Researcher: The target is cerebellin 11, from Otophysi, possibly only one domain of it. Its sequence is: MLQTFHEDPKEPYQLVENGHPMSPLRKSMSKDLTESPNPKVAFTASMSATESTNRGRFSTENKLIFDKVLTNIGNAYDPITGVFTAPVKGVYYFRYSGSAFSSHDMGLSIFKGTTRFVSSYEYNSGERNDQMANGAVMELDVGEEVHMRLWIRSWIFVDRRYNYSTFTVLKIYHVSLLC
The binder is a 68-residue minibinder, and the first template is: GPAKRQRELDGLIDSFMNALIAIVRKHKGSVSEEHVTAIVEIVQMVLRINGFDVSKAELRRRVLAKLS

The two are predicted to dock like this:
């Protein structure tokens, strides 16, 4: 598993970058992940490409793998399989964005296991690239899985630099009062 | 345009509020004033992530309307 986000173990020295000390908030978040009964879970990932390209048009529904990890606090997203696995029971917010050329239909869904949860579809845009986003709030038990799929006969644009197509998850901490 | 963005906002509010109300009812049976306050705060946070700034007063009005 390729996880690029791990906490800095250096506690006795204040780290600096470009002459500025590292934020105390970052150090506090690292400790909370290791000792909190309510660990922090947050990730954002995009897709990598050697050259900017449209992916599609597939004859079957296709799992989307967001292999370009930008943030992965809690290590709950596997960028090889494209699967988020809930490490603790909780309420999670999911958001995705997708980009496609105006002549290219784009259908996207979030799946909870094998169940389609929310979707978005764009088919007849103007003369420019289209950008869409959607999201869902879900209660998940430990080990429940969430992933994304591209619809059949759909496209998604993957670029080299700007991360137009993303998948983001955040565990919502306020829900302890609700549950 | 502006109409599309308004439809996006309304859809997000409805989706998130309905999900949170359902979670509260599943675990607590009913929705208390403390639950309403928490739902409003969570929805406002999620809306800000999505580029929308909606007042707590307006969100509270919409939650209470869904509960009536």
């Amino acid at each position: 598993m390729l996880q690029t986000f791990h906490e800095d173990p250096k506690e006795p020295y204040q780290l600096v970058e470009n002459g500025h000390p590292m934020s105390p908030l970052r150090k506090s978040m690292s400790k909370d992940l290791t000792e909190s009964p309510n660990p922090k879970v947050a990730f954002t990932a995009s897709m990598s490409a050697t050259e900017s390209t449209n992916r599609g048009r597939f004859s079957t529904e296709n799992k989307l793998i967001f292999d370009k990890v930008l943030t992965n606090i809690g290590n709950a997203y596997d960028p090889i399989t494209g699967v988020f696995t809930a490490p603790v029971k909780g309420v999670y917010y999911f958001r995705y964005s997708g980009s496609a050329f105006s002549s290219h239909d784009m259908g996207l869904s979030i799946f909870k296991g094998t169940t389609r949860f929310v979707s978005s579809y764009e088919y007849n845009s103007g003369e420019r690239n289209d950008q869409m986003a959607n999201g869902a709030v879900m209660e998940l038990d430990v080990g429940e899985e969430v992933h994304m799929r591209l619809w059949i006969r759909s496209w998604i644009f993957v670029d080299r630099r700007y991360n137009y197509s993303t998948f983001t998850v955040l565990k919502i901490y306020h829900v302890s009062l609700l549950c | 345009g502006p109409a599309k963005r308004q439809r996006e906002l309304d859809g997000l509010i409805d989706s998130f509020m309905n999900a949170l109300i359902a979670i509260v009812r599943k675990h607590k049976g009913s929705v208390s004033e403390e639950h309403v306050t928490a739902i409003v705060e969570i929805v406002q946070m999620v809306l800000r992530i999505n580029g929308f700034d909606v007042s707590k007063a307006e969100l509270r009005r919409r939650v209470l309307a869904k509960l009536s």
Structures and outcomes here are all computed rather than measured, so experiments might disagree. The first mutation is valine 24 to lysine, in the binder's helix 1. How does that variant do?

Modeller: It is predicted to bind worse than the template, which stays as it is. In the template, the binder's Val24 rests against Leu178 of the target, a greasy contact in a loop near the target's C-terminus. The model finds no reliable placement for Lys24, so its new contacts can't be read. A likely reason for the loss is that a charged side chain is a poor replacement for valine beside a leucine.

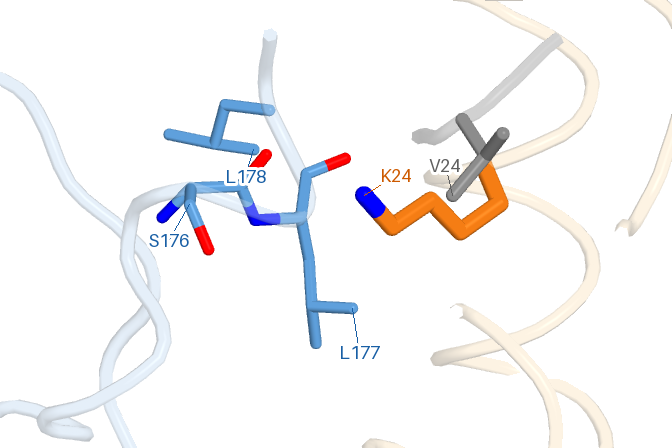
Valine 24 to lysine, with the old side chain in gray, the new one in orange and the target's Ser176, Leu177 and Leu178 in blue. Dashes in these pictures mark polar contacts in a single prediction; the text goes by what most predictions agree on, which may be fewer bonds.

Researcher: Two positions along helix 1, what does lysine 26 to arginine do?

Modeller: The variant is predicted to bind about as well as the template, so the mutation isn't carried forward. Lys26 forms a salt bridge with the target's Glu139, and Arg26 forms one too. The binder's His27 and Ile42 also pick up contacts with Val175 and Tyr173, with no clear benefit. The even result probably reflects the positive charge being kept opposite a negative one.

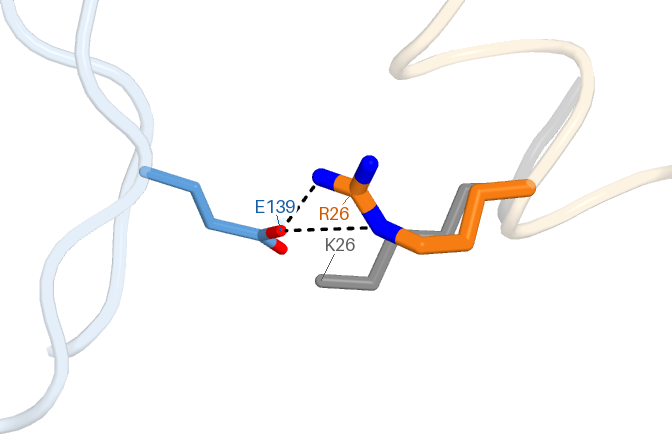
Lysine 26 to arginine, with the old binder laid onto the new pose and the target's Glu139 shown.

Researcher: Now isoleucine 23 to phenylalanine, also in helix 1. Both side chains are hydrophobic.

Modeller: This variant is less likely to bind, by the model, and the template is unchanged. Ile23 sits against Val91 and Glu139, on neighboring strands of the target. Phe23 has no dependable modelled position, so the contacts don't show what goes wrong. One possibility is that the larger aromatic ring doesn't fit where isoleucine does.

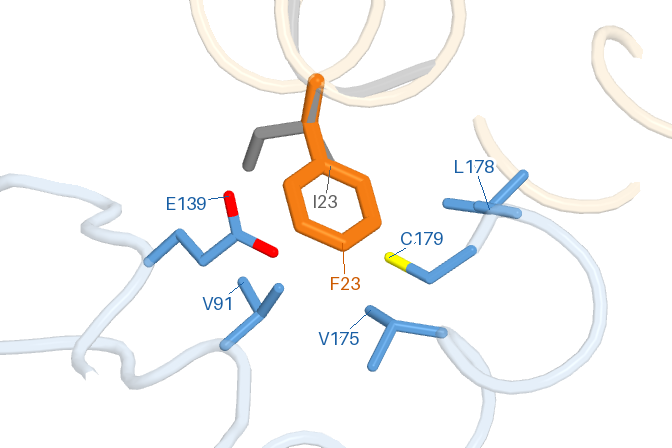
Isoleucine 23 to phenylalanine, with the variant laid onto the earlier design's pose and the target's Val91, Glu139, Val175, Leu178 and Cys179 shown.

Researcher: The next variant combines three mutations: serine 15 to alanine and leucine 20 to lysine in helix 1, and isoleucine 39 to methionine in helix 2.

Modeller: Together they are expected to reduce affinity by a large margin, and none is kept. Of the three original residues, Leu20 has the most substantial contact, against the target's Val137. Ser15 only grazes Gly135, and Ile39 only grazes Leu178. The variant's pose is too uncertain to interpret. Putting a charge where Leu20 meets a valine is a plausible source of trouble, but this variant can't separate it from the other two mutations.

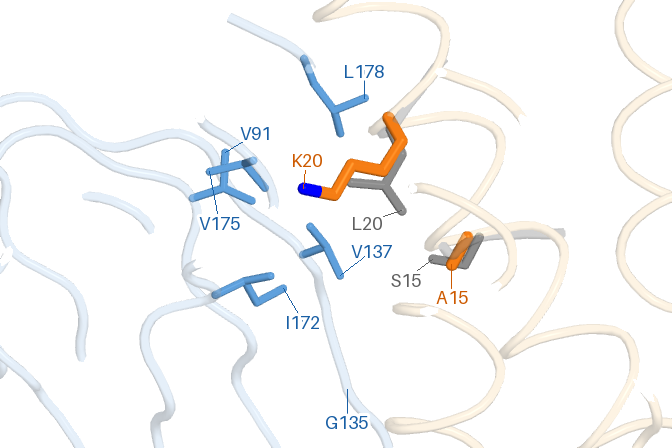
Leucine 20 to lysine and serine 15 to alanine, with the variant laid onto the earlier design's pose and the target's Val91, Gly135, Val137, Ile172, Val175 and Leu178 shown.

Researcher: Another triple: leucine 12 to aspartate and serine 15 to aspartate in helix 1, with asparagine 50 to glycine in helix 2.

Modeller: This combination is predicted to weaken binding, so the template still stands. Asn50 hydrogen-bonds to the target's Tyr93 and Arg95, while Leu12 and Ser15 make only slight contact with Asn134 and Gly135. The new side chains can't be placed with confidence. Glycine has no side chain with which to replace asparagine's hydrogen bonds, which may contribute, but the two added aspartates could matter as well.

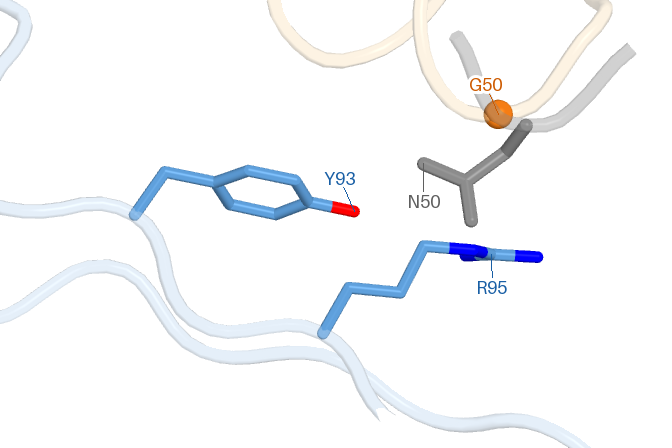
Asparagine 50 to glycine, beside the target's Tyr93 and Arg95.

Researcher: What about histidine 35 to glutamine, at the start of helix 2?

Modeller: It is predicted to bind much better, and Gln35 enters the template. His35 hydrogen-bonds to the backbone of the target's Leu177 and also packs against Leu178. Gln35 keeps the hydrogen bond but gives up the packing. Around it, the binder's Ile23 and His27 now reach Leu178, while Val24 moves from Leu178 to Leu177. Perhaps the uncharged, polar glutamine preserves the key bond while leaving Leu178 to its neighbors, though these shifts hardly account for so large a gain.

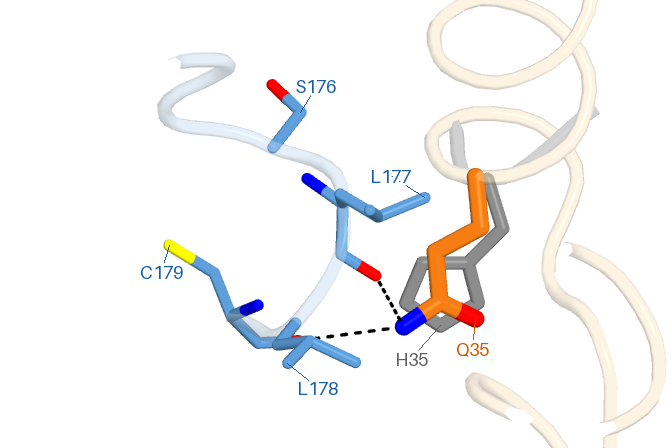
Histidine 35 to glutamine, near the target's Ser176, Leu177, Leu178 and Cys179.

Researcher: From that template, consider alanine 19 to glycine in helix 1, with glutamate 34 to aspartate and arginine 48 to tyrosine in helix 2.

Modeller: The variant is predicted to bind worse, and the template keeps its original residues at all three positions. Ala19 packs against the target's Val137, a contact that nearly vanishes with Gly19. Glu34 hydrogen-bonds to Ser176, whereas Asp34 just brushes Leu177. Tyr48 does gain a contact with the target's Arg26, where Arg48 had no lasting one. The whole pose also shifts, so the loss can't be pinned on one mutation. Less side chain at 19 and the missing bond at 34 may both play a part.

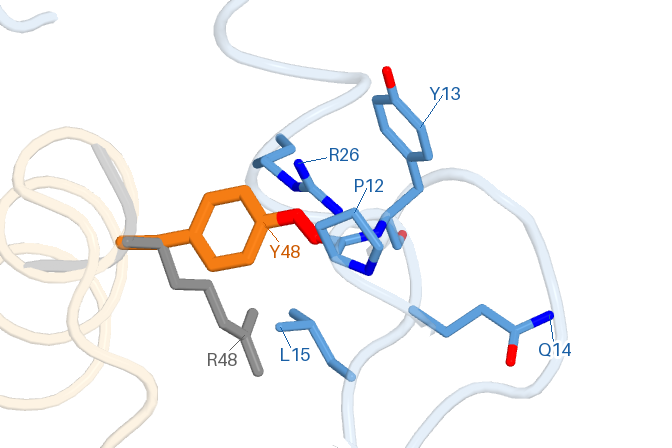
Arginine 48 to tyrosine, with the old binder laid onto the new pose and the target's Pro12, Tyr13, Gln14, Leu15 and Arg26 shown.

Researcher: Back to position 26, this time lysine to tyrosine.

Modeller: By the model, this variant is far less likely to bind, and Lys26 remains in the template. Its salt bridge with the target's Glu139 disappears, and Tyr26 finds no stable partner on the target. The binder also shifts, with Val24 returning to Leu178 and His27 moving from Leu178 to Cys179. Arginine held its ground here and tyrosine doesn't, which suggests that positive charge matters more than bulk at this position.

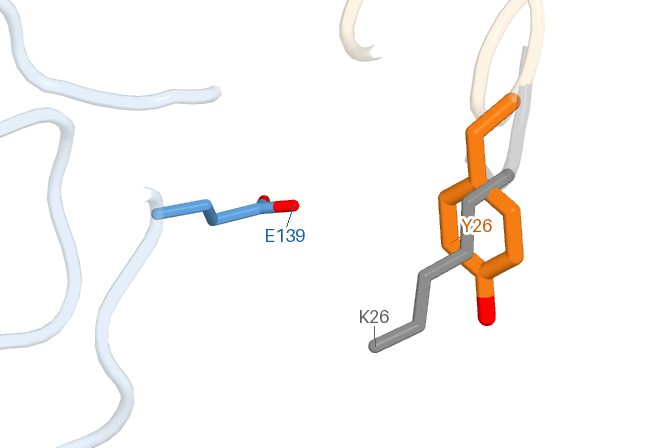
Lysine 26 to tyrosine, next to the target's Glu139.

Researcher: And glutamate 8 to arginine, near the beginning of helix 1? That reverses the charge.

Modeller: The predicted binding is about level with the template's, so the mutation is not adopted. Glu8 touches the target's Ala133 only lightly, and so does Arg8. With so little contact before or after, a small effect is unsurprising.

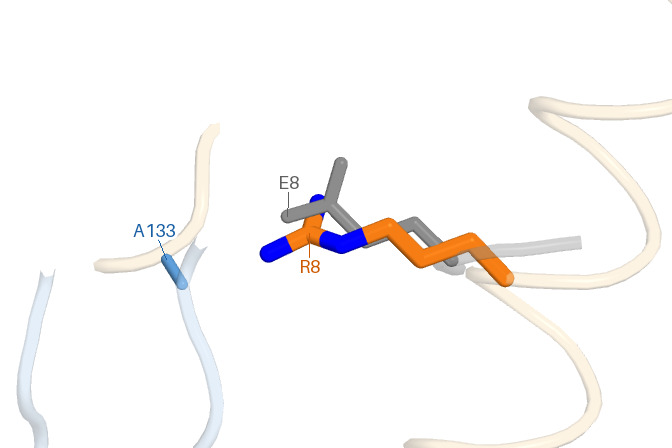
Glutamate 8 to arginine, with the target's Ala133 shown.

Researcher: Suppose glutamate 8 to arginine is combined with glutamate 34 to alanine and valine 46 to leucine, the last two in helix 2.

Modeller: That variant is predicted to bind better, and all three mutations join the template. Arg8 now hydrogen-bonds to the backbone of the target's Ala133. Ala34 loses the hydrogen bond that Glu34 made to Ser176, and Leu46 packs on Tyr93 just as Val46 did. Arginine 8 alone brought no clear change, so the gain seems to need at least one of the other mutations. The contacts don't reveal which, and some are lost: the binder's Phe16 leaves Ala136, and Asn50 drops its bond to Arg95.

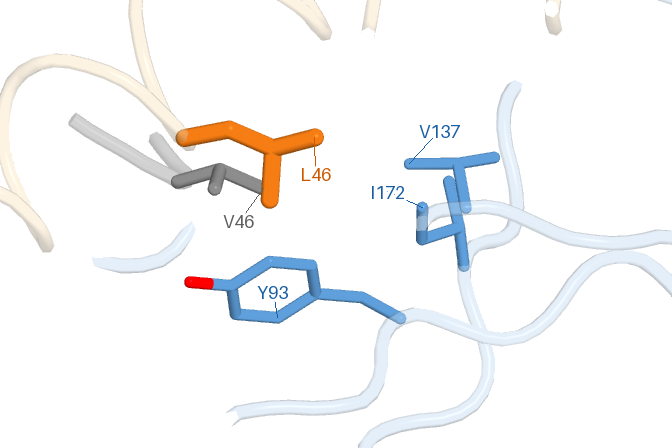
Valine 46 to leucine, near the target's Tyr93, Val137 and Ile172.

Researcher: In the middle of helix 2, what follows from alanine 38 to valine?

Modeller: A loss: the variant is expected to bind with lower affinity, and Ala38 stays. Ala38 lies against the target's His174, Ser176 and Leu177. Val38 touches Leu177 and Leu178 instead, and two nearby hydrogen bonds go missing, from the binder's Gln35 to the backbone of Leu177 and from its Glu41 to His174. The likely explanation is size, with the bulkier valine disturbing a close fit.

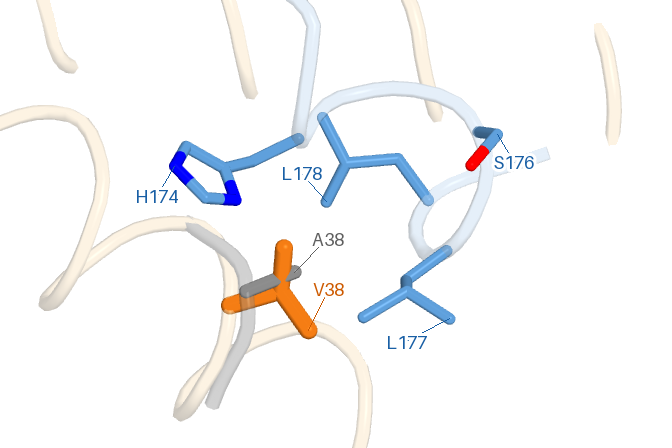
Alanine 38 to valine, beside the target's His174, Ser176, Leu177 and Leu178.

Researcher: Leucine 20 came up earlier as part of a triple. What about leucine 20 to glutamine by itself?

Modeller: On its own, it is predicted to weaken binding severely, so the template retains Leu20. The leucine's packing on the target's Val137 gives way to a hydrogen bond from Gln20 to Tyr173. The pose shifts, and Gln35 loses its bond to the Leu177 backbone. It appears that one new polar contact doesn't make up for a hydrophobic one here. This also makes leucine 20 to lysine a stronger suspect in the earlier triple, without proving it.

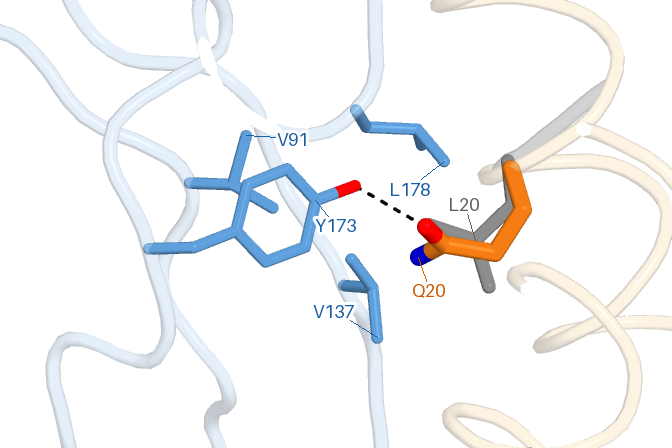
Leucine 20 to glutamine, with the old binder laid onto the new pose and the target's Val91, Val137, Tyr173 and Leu178 shown.

Researcher: Position 19 has also appeared in a combination. Here the single mutation is alanine 19 to tryptophan.

Modeller: This one is predicted to strengthen binding, and Trp19 goes into the template. Ala19 reaches only Val137, while Trp19 spreads over Phe117, Val118, Gly135, Ala136 and Val137 on the target's strands. Asn50 also regains its bond to Arg95. There are costs: the salt bridge between Lys26 and Glu139 is no longer seen, and Arg8 now sits near the target's Arg95, a like charge. The broad hydrophobic contact of the tryptophan probably outweighs them.

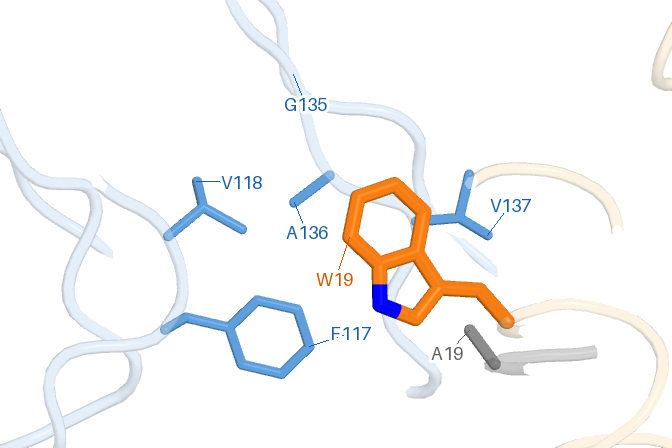
Alanine 19 to tryptophan, against the target's Phe117, Val118, Gly135, Ala136 and Val137.

Researcher: Next come arginine 8 to valine and histidine 27 to methionine in helix 1, together with isoleucine 42 to phenylalanine in helix 2.

Modeller: The combination is expected to reduce affinity sharply, leaving the template unchanged. Arginine 8 to valine removes the like charge near Arg95, yet that doesn't rescue the variant. His27 hydrogen-bonds to the target's Glu139 and packs on Leu178, and Ile42 packs on Ile172, His174 and Leu177. No trustworthy pose emerges for the replacements. Losing the polar side chain at 27 or enlarging the one at 42 could be responsible, but the mutations aren't tested apart.

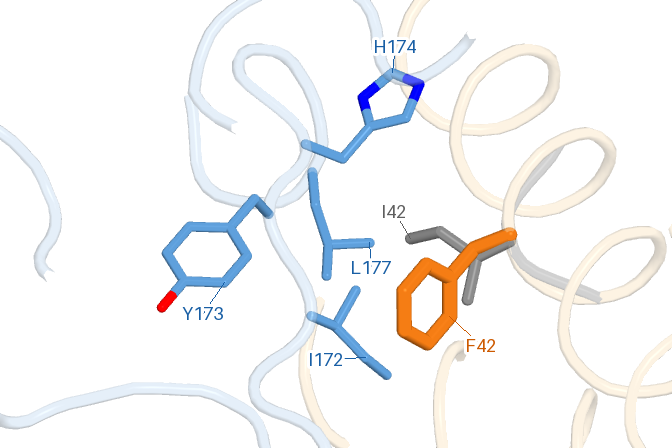
Isoleucine 42 to phenylalanine, with the variant laid onto the earlier design's pose and the target's Ile172, Tyr173, His174 and Leu177 shown.

Researcher: What if tryptophan 19 goes back to alanine, alongside leucine 9 to alanine in helix 1 and glutamine 35 to asparagine in helix 2?

Modeller: The variant is predicted to bind much worse, and none of these mutations is accepted. Ala19 keeps only the contact with Val137, giving up the rest of tryptophan's surface. Asn35 still bonds to the backbone of Leu177 and adds Ser176 and Cys179, so the contacts at 35 don't explain the drop. Leu9 has no steady contact with the target, and neither does Ala9. Losing the tryptophan probably hurts, but the shares of the other two remain unknown.

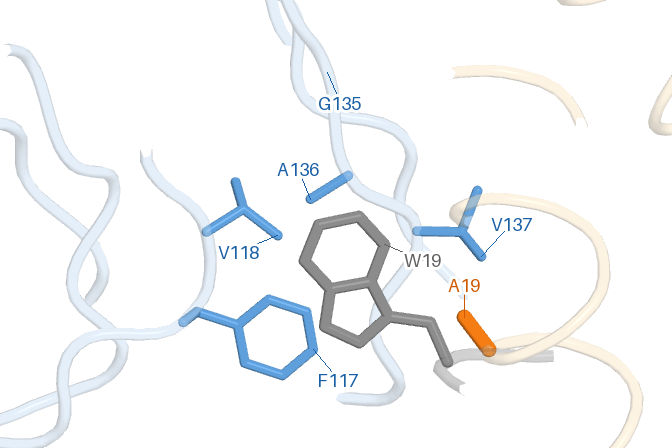
Tryptophan 19 to alanine, with the target's Phe117, Val118, Gly135, Ala136 and Val137 shown.

Researcher: Which design is the overall best, then?

Modeller: The template with arginine 8, tryptophan 19, glutamine 35, alanine 34 and leucine 46. It is predicted to bind much better than the starting design, and its sequence is: GPAKRQRRLDGLIDSFMNWLIAIVRKHKGSVSEAQVTAIVEIVQMLLRINGFDVSKAELRRRVLAKLS

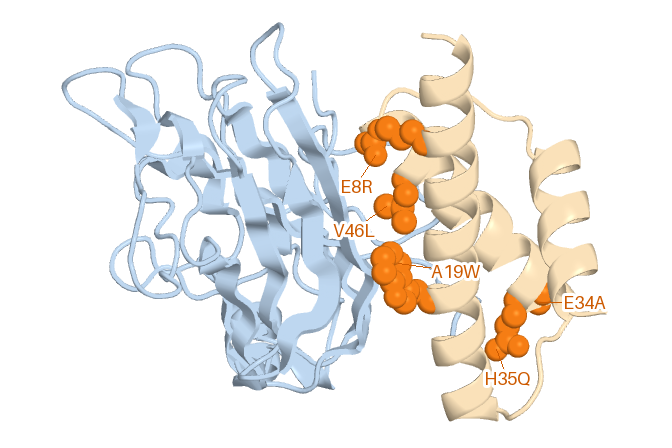
The whole final complex, with the target in pale blue, the binder in pale orange and the side chains that differ from the start as orange spheres.

Researcher: What does this target want from a binder?

Modeller: The predictions favor a hydrophobic face on helix 1. Position 19 does best with a broad aromatic side chain across the strands around Val137, and position 20 with leucine rather than a polar residue. Isoleucine suits 23 better than phenylalanine, and valine suits 24 better than lysine. At 26, positive charge is the safer choice: arginine matches lysine and tyrosine fails, even though the salt bridge is absent from the final model.

On helix 2, glutamine at 35 is favored over histidine, bonding to the Leu177 backbone, and a small alanine at 38 over valine. Isoleucine 42, leucine 46 and asparagine 50 keep useful contacts in the final model, but their replacements were only tried in combinations, so those preferences are less certain. The same holds for histidine 27, which bonds to Glu139.

What to avoid is charge or polarity in the greasy patch near Val137 and Leu178, and extra bulk where the fit seems close, as at 23 and 38. Nor is contact counting enough: alanine 34 gives up a hydrogen bond within a combination that is still predicted to bind better.